Engineer: The target is Holliday junction resolvase: MPIKVSSAKSKGRRLQQAARDAILAAFPDLEEGDVRSCAMGSQGEDLQLSPAAARAFPFSVECKAKAKGFTVLYDALGQAAGQNDRTPLAVVKQDRRKPLVVIDLDDFLKLVRR

The starting antibody Fv, numbered sequentially along each chain, is: VH: EVQLVQSGGGLVKPGGSLRLSCAASGIFISEKDFSWVRQAPGKGLEWVSVINADGDDTYADSVKGRFTISRDNSKNTLYLQMNSLRAEDTAVYYCARLFYTFYGDGHIGYWGQGTLVTVSS VL: DIQMTQSPSSLSASVGDRVTITCRASQSINKYANWYQQKPGKAPKLLIYANDELRSGVPSRFSGSGSETEFTLTISSLHPDDFATYYCQQDDDDFRWTFGQGTKVEIK

A model of the two together, with the target as the first chain:
């Protein structure tokens, strides 16, 4: 009997659920209905925020998970983590694009939950 | 405040059918992944089935083709339909709400109270 | 499928003892172990996830460690409340789960 192999859809769904649970944990005044998950399909948003959730966590969230393809980002964070005990943060850029900030999600949530 | 309340167990003869229910409160089952896990008397835990939020289902080889996991989002209730029951299906059945780490590994954060299914002549 | 083998299958220890339970995976698939405690007549409950992350409300005498194929649950100082059966578990990426066979901890 073949074993069902994990798909990109499954990996993305698991990350979306983990991110949603982490947001709800970081903002304990929010309830289950304040942060909703969209099913794969017609809606583009990964997480739908109520007005209360959007005031507390004013971000539009997209979750992407890949087995490979983000190595440069994790390498940069690893180098930052090796420098000292402060929160690792990487600044990355492609030519002709604005720089991006890369930080662990848990660390980001600690910064914004005040 | 999250609760998984199970029902639907009992005694059934071999070859019979039974449907287990797991009513959730404090969470939306349409947005979560759920599992059934069973435990034969005096034995360890055995995974039975998983349904993900997209509706994909997976089964242990021992139950594939006989058991069907499903949910009714309007009733916020998870089901396990068990057909062609055998004596070796005798167990306490638990429904379980799955959580995932940022590493992608799943674990069970909430368990139902358990429902006994006994398959006996 | 991954097989999880626990050792020992049972043990007896005194209150205050350090208890160690080992779980081995049949292959390394870059997965972490979870640990559950089950008392007679009750549903299991999560103690540790991701090898070493304590579930909220779990006493700090419980700890986990390990990597690749070998994982360990440690109770640093056994309490009467720790009399139970302990299970390790890994998640397969395909939603197929494997539990260890369990370790029964009995207090002398």
């Amino acid at each position: 009997m073949p074993i069902k192999v994990s798909s990109a859809k499954s990996k993305g769904r698991r990350l979306q659920q983990a991110a949603r649970d982490a947001i709800l944990a970081a903002f304990p005044d929010l309830e289950e209905g304040d942060v909703r998950s969209c099913a794969m399909g017609s809606q583009g948003e990964d997480l739908q925020l109520s007005p209360a959730a959007a005031r507390a966590f004013p971000f539009s969230v997209e979750c992407k998970a890949k087995a490979k393809g983000f190595t440069v980002l994790y390498d940069a964070l690893g180098q930052a983590a090796g420098q000292n005990d402060r929160t690792p943060l990487a600044v990355v850029k492609q030519d002709r694009r604005k720089p991006l900030v890369v930080i662990d999600l848990d660390d980001f949530l600690k910064l914004v939950r005040r | 405040e999250v609760q998984l309340v199970q029902s639907g167990g009992g005694l059934v003869k071999p070859g019979g059918s039974l449907r287990l229910s797991c009513a959730a409160s404090g969470i939306f089952i349409s947005e979560k992944d759920f599992s059934w896990v069973r435990q034969a008397p005096g034995k360890g835990l055995e995974w039975v089935s998983v349904i993900n939020a997209d509706g994909d289902d997976t089964y242990a080889d021992s139950v594939k083709g006989r058991f069907t996991i499903s949910r009714d989002n309007s009733k916020n209730t998870l089901y396990l339909q068990m057909n062609s029951l055998r004596a070796e299906d005798t167990a306490v059945y638990y429904c379980a709400r799955l959580f995932y780490t940022f590493y992608g590994d799943g674990h069970i954060g909430y368990w139902g109270q358990g429902t006994l299914v006994t398959v006996s002549s | 499928d991954i097989q999880m083998t626990q050792s020992p299958s049972s043990l007896s220890a005194s209150v205050g003892d350090r208890v160690t339970i080992t779980c081995r995976a049949s292959q390394s698939i870059n997965k972490y172990a979870n640990w559950y405690q089950q008392k007679p007549g009750k549903a299991p409950k999560l103690l540790i996830y991701a090898n070493d992350e304590l579930r909220s409300g779990v006493p700090s005498r419980f700890s986990g460690s390990g990597s690749e194929t070998e994982f360990t649950l440690t109770i640093s100082s056994l309490h009467p409340d720790d009399f139970a059966t302990y299970y390790c578990q890994q998640d397969d990426d395909d939603f197929r789960w494997t539990f260890g066979q369990g370790t029964k901890v009995e207090i002398k």

Analyst: All structures and binding effects here are computed predictions, not measurements.

Engineer: The first step is heavy-chain K32Y/A53Q/G104L. Lys32 pairs with target Glu32 but lies near Arg20, Ala53 grazes target Arg13 and Gln17, and Gly104 has a backbone hydrogen bond to target Arg14. What happens?

Analyst: The modelled interface improves, and this becomes the parent sequence. Tyr32 packs against target Arg20 and hydrogen-bonds to Glu32, Gln53 bonds to target Gln17 and the Ser37 backbone, and Leu104 meets target Lys11, Arg14 and Leu15. The pose shifts, and added packing with less repulsion probably helps.

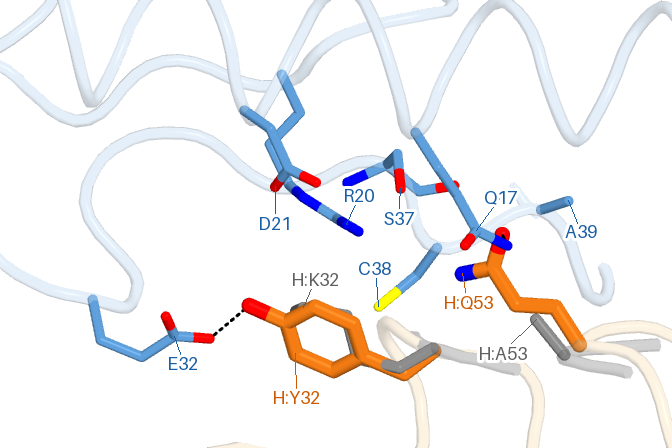
Heavy-chain K32Y/A53Q, old side chains gray and new orange, with target Gln17, Arg20, Glu32 and Ser37 in blue. Each close-up shows one of several predicted models, with close polar atoms joined by dashes; the text goes by what most predictions agree on, which may be fewer bonds.

Engineer: What about heavy-chain F28E/D33T/L104Q with light-chain D93Q? Phe28 covers target Glu32, Gly33 and Arg36, Asp33 bonds to target Gln17, Leu104 packs as described, and Asp93 pairs with target Arg14.

Analyst: The modelled interface deteriorates sharply, leaving no reliable pose. Losing two hydrophobic side chains and two acidic contacts together may be too costly.

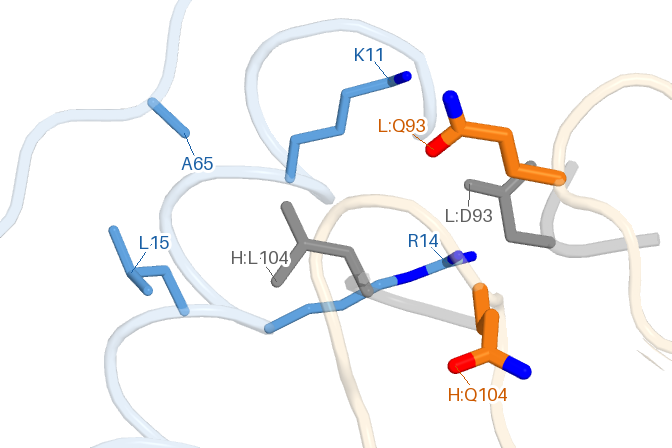
Heavy-chain L104Q and light-chain D93Q, overlaid on the earlier pose, with target Lys11, Arg14 and Leu15.

Engineer: And heavy-chain Y100F with light-chain D93S? Tyr100 lies against target Arg14 and Gln17, and Asp93 pairs with that arginine.

Analyst: A large deterioration follows, with no dependable pose. The missing hydroxyl, the missing charge or both could be responsible.

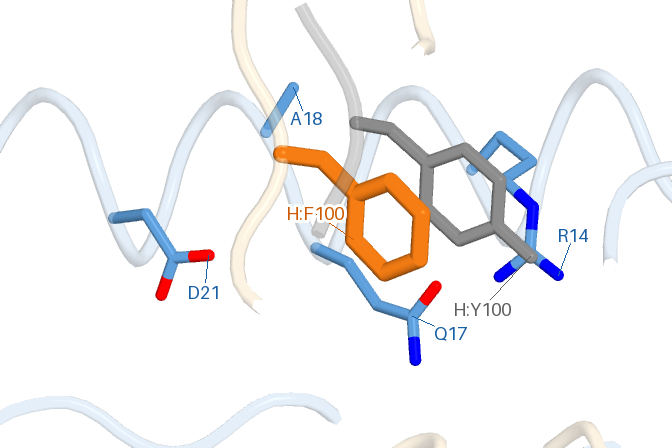
Heavy-chain Y100F with target Arg14, Gln17, Ala18 and Asp21.

Engineer: Next is heavy-chain N52D/F102L/D105T/G106A. Only Phe102 makes steady contact, with target Ala18, Ala22, Leu105 and Asp106.

Analyst: This improves the modelled interface, and all four replacements carry forward. In a shifted pose, Asp52 forms a salt bridge with target Arg13, while Leu102 keeps the old contacts except Ala22. Heavy-chain Tyr100 and Tyr110 gain hydrogen bonds to target Asp21 and Glu32, respectively. The new polar contacts plausibly contribute, though no replacement is isolated.

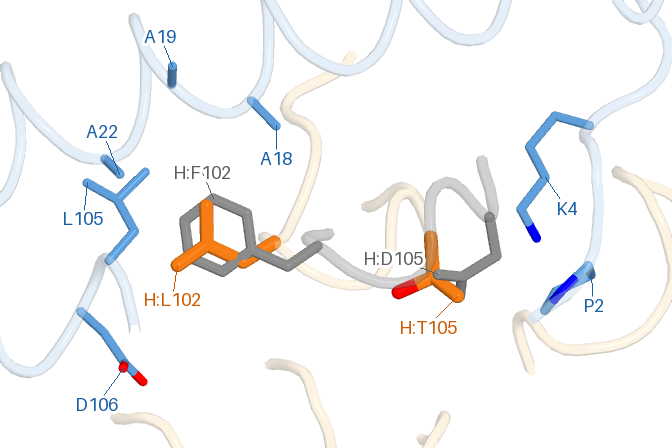
Heavy-chain F102L/D105T with target Ala18, Ala22, Leu105 and Asp106.

Engineer: How does heavy-chain Y32W/Y100E/T105D/Y110K fare? Tyr32 touches target Arg20 and, like Tyr110, bonds to target Glu32. Tyr100 contacts target Arg14, Gln17, Ala18 and Asp21, while Thr105 has no steady partner.

Analyst: The modelled interface deteriorates greatly, and the pose is uncertain. Glu100 may be repelled by target Asp21, among other possible causes.

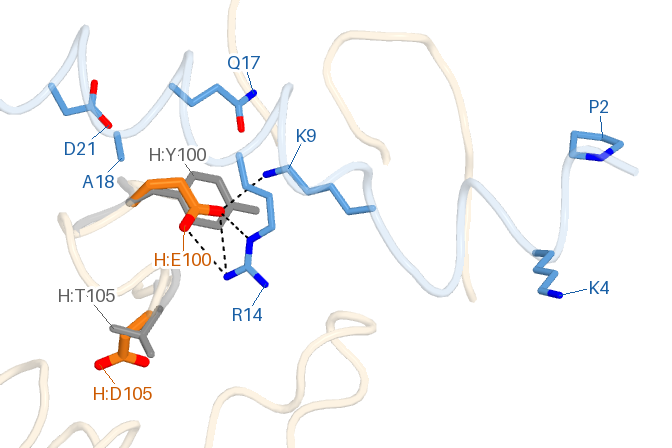
Heavy-chain Y100E/T105D with target Arg14, Gln17, Ala18 and Asp21.

Engineer: Consider heavy-chain D33V/D52S with light-chain D94G. Both heavy-chain aspartates pair with target Arg13, Asp33 also bonds to target Gln17, and Asp94 brushes target Lys4 and Val5.

Analyst: The deterioration is severe. The pose moves, Val33 has only a backbone bond to target Gln17, and Ser52 and Gly94 make no lasting contact. Losing both salt bridges to Arg13 is the likely cost.

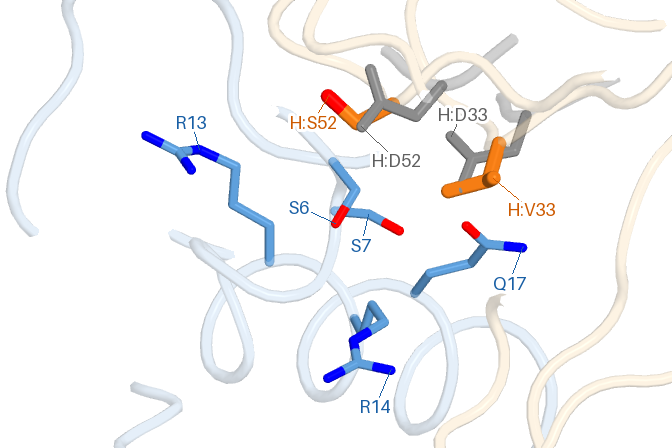
Heavy-chain D33V/D52S with target Arg13, Arg14 and Gln17.

Engineer: What of heavy-chain F28T/E31D? Both old residues lean on target Arg36, and Glu31 adds a salt bridge there and a backbone bond to target Arg20.

Analyst: The modelled interface improves, giving a new parent sequence. Asp31 keeps both polar links, Thr28 only skims target Arg36, and heavy-chain Gln53 regains its bond to target Ser37. These contacts don't clearly explain the gain.

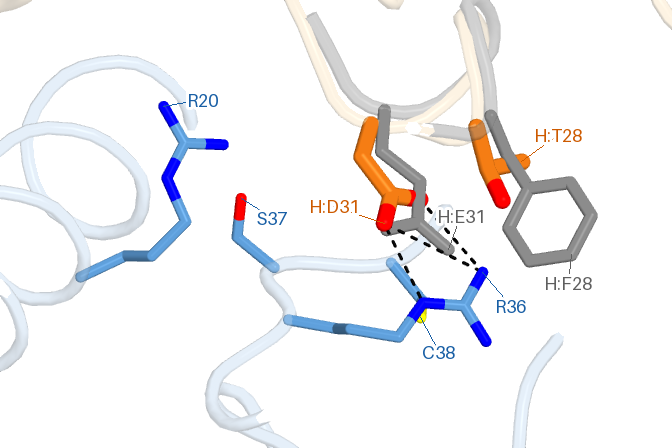
Heavy-chain F28T/E31D with target Arg20, Arg36 and Ser37.

Engineer: Now heavy-chain R97Q/F99Y/L104W. Arg97 bridges target Asp21 and Glu32 near Arg20, Phe99 grazes those acids, and Leu104 rests on target Arg14 and Leu15.

Analyst: Here the modelled interface deteriorates steeply, with no trustworthy pose. Tryptophan may be too bulky, or Tyr99 may fit poorly.

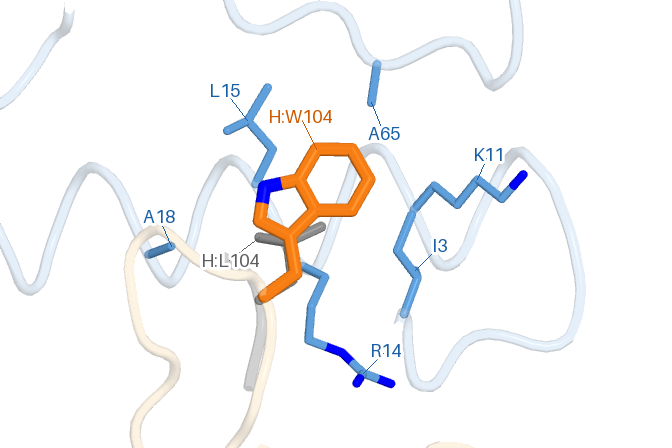
Heavy-chain L104W with target Lys11, Arg14, Leu15 and Ala18.

Engineer: And light-chain D93E/F95Y? Asp93 has a backbone bond to target Arg14, and Phe95 packs against target Ile3 and Arg14.

Analyst: The modelled interface is essentially unchanged, so the parent sequence stays. Glu93 and Tyr95 merely brush target Met1 and Pro2. A new salt bridge from heavy-chain Asp33 to target Arg14 may compensate.

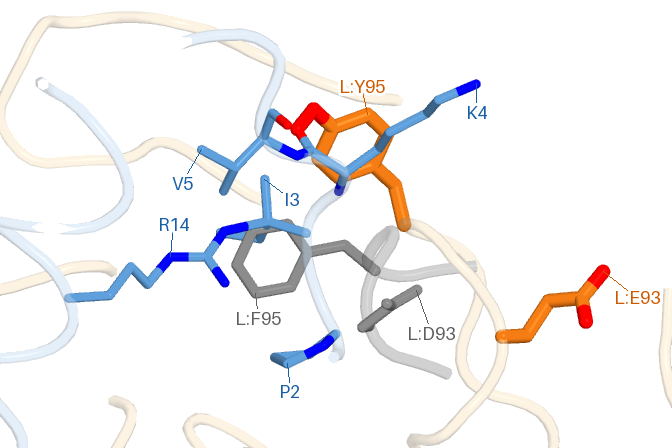
Light-chain D93E/F95Y with target Pro2, Ile3 and Arg14.

Engineer: Take heavy-chain T28R/Y100R with light-chain F95L. Thr28 skims target Arg36, Tyr100 spans target Arg14, Gln17, Ala18 and Asp21, and Phe95 meets target Ile3 and Arg14.

Analyst: The result is about level, and nothing carries forward. The pose shifts, Arg28 lies against target Arg36, and Leu95 loses contact. Arg100 keeps tyrosine's contacts and adds a hydrogen bond to target Gln17, perhaps offsetting repulsion from Arg14.

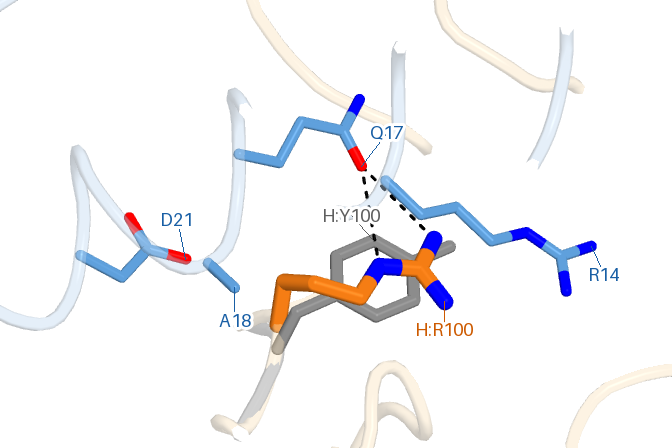
Heavy-chain Y100R with target Arg14, Gln17, Ala18 and Asp21.

Engineer: What about heavy-chain L98I with light-chain R55Q? Neither old residue steadily touches the target.

Analyst: The modelled interface holds about even, and the parent sequence remains. Ile98 just reaches target Gln17 and Gln55 has no partner, suggesting both are peripheral.

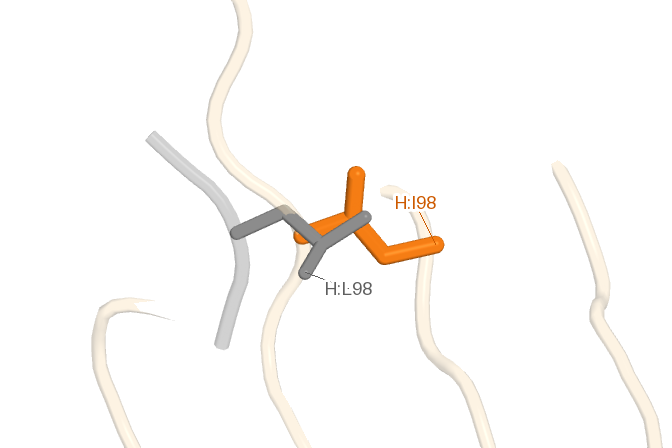
Heavy-chain L98I, with no target residue near enough to draw.

Engineer: The next step is heavy-chain D54E/L98Y/F99Y. Asp54 touches target Lys9 and pairs with Arg13, Leu98 lacks a partner, and Phe99 grazes target Asp21 and Glu32.

Analyst: The modelled interface deteriorates. Glu54 adds a salt bridge to target Lys9, Tyr98 brushes target Arg20, and Tyr99 engages both acids. However, heavy-chain Arg97 loses target Asp21 and heavy-chain Tyr110 loses its bond to target Glu32, so the new tyrosines may displace better contacts.

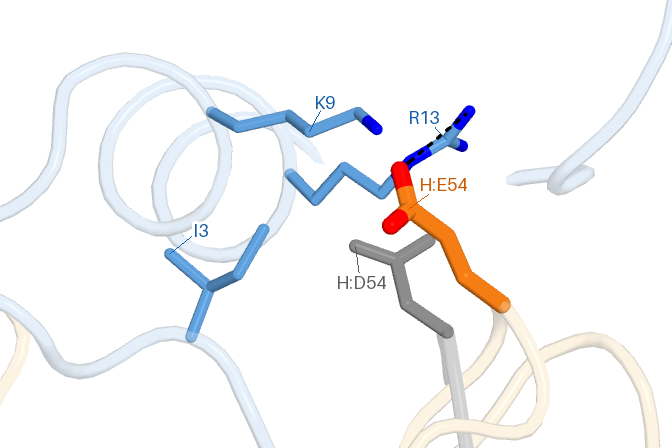
Heavy-chain D54E with target Ile3, Lys9 and Arg13.

Engineer: And heavy-chain Y32W/D54V with light-chain D94S? Tyr32 rests on target Arg20, Asp54 contacts target Lys9 and Arg13, and Asp94 skims target Val5.

Analyst: Little changes overall, so none is kept. Trp32 covers target Arg20 and Glu32, Val54 still touches target Arg13, and Ser94 has no steady partner. Heavy-chain Asp56 picks up a salt bridge to Arg13, probably covering the loss.

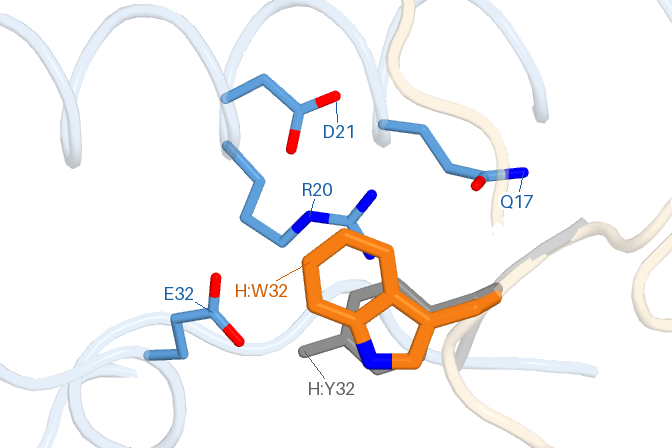
Heavy-chain Y32W with target Arg20 and Glu32.

Engineer: How about heavy-chain Y59F/R97S/L102K? Tyr59 has no steady contact, Arg97 bridges target Asp21 and Glu32, and Leu102 sits on target Ala18, Leu105 and Asp106.

Analyst: The modelled interface deteriorates drastically, and no pose is convincing. A charged lysine on that largely hydrophobic patch is a plausible cause, though not an isolated one.

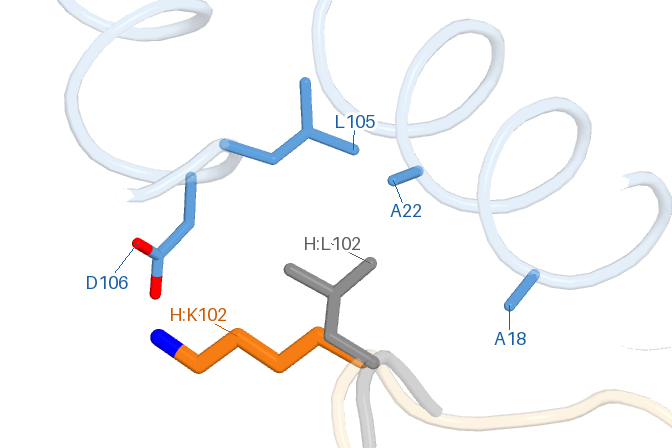
Heavy-chain L102K, overlaid on the earlier pose, with target Ala18, Ala22, Leu105 and Asp106.

Engineer: What does heavy-chain R97Q/L104F do? Arg97 holds those same two acids, and Leu104 touches target Arg14 and Leu15.

Analyst: It leaves the modelled interface about the same and is not adopted. Gln97 loses both salt bridges, while Phe104 extends to target Ala18. Extra packing and relief from target Arg20's charge may balance the loss.

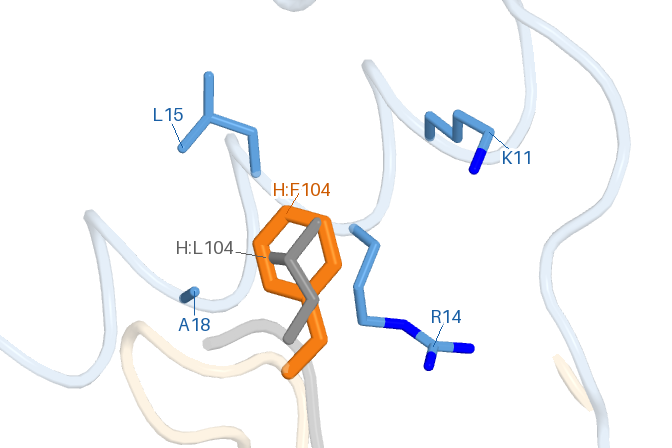
Heavy-chain L104F with target Arg14, Leu15 and Ala18.

Engineer: Which design is best overall?

Analyst: The one carrying heavy-chain F28T/E31D/K32Y/N52D/A53Q/F102L/G104L/D105T/G106A, whose confidently modelled interface is greatly improved over the start: VH: EVQLVQSGGGLVKPGGSLRLSCAASGITISDYDFSWVRQAPGKGLEWVSVIDQDGDDTYADSVKGRFTISRDNSKNTLYLQMNSLRAEDTAVYYCARLFYTLYLTAHIGYWGQGTLVTVSS VL: DIQMTQSPSSLSASVGDRVTITCRASQSINKYANWYQQKPGKAPKLLIYANDELRSGVPSRFSGSGSETEFTLTISSLHPDDFATYYCQQDDDDFRWTFGQGTKVEIK

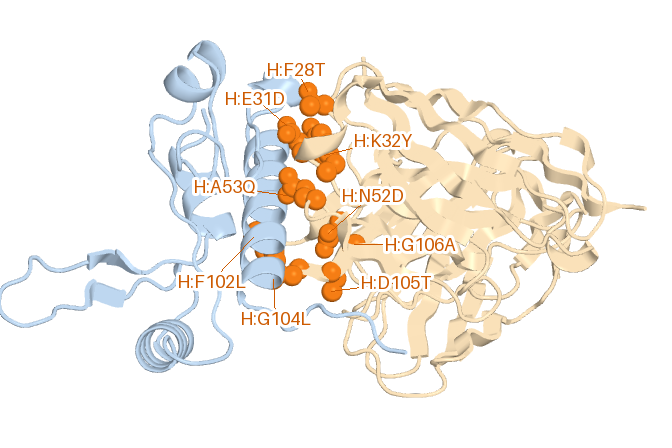
The final complex, target pale blue and binder pale orange, with changed side chains as orange spheres.

Engineer: So what does this target want from a binder?

Analyst: The predictions favor acids facing its arginines: heavy-chain Asp31 at target Arg36, and aspartates among heavy-chain 33, 52 and 54 near target Arg13. They also favor an aromatic at heavy-chain 32 against target Arg20, and hydrogen bonds from heavy-chain Gln53 and Tyr110 to target Gln17 and Glu32.

Along the target helix, heavy-chain 100 suits tyrosine and tolerates arginine, while 102 and 104 suit leucine or phenylalanine. Heavy-chain Arg97 and light-chain Phe95 appear replaceable.

The warnings are tentative because replacements come in groups. The predictions disfavor removing several acids around target Arg13, neutralizing light-chain 93, and introducing heavy-chain Tyr99, Glu100, Phe100, Lys102, Gln104 or Trp104.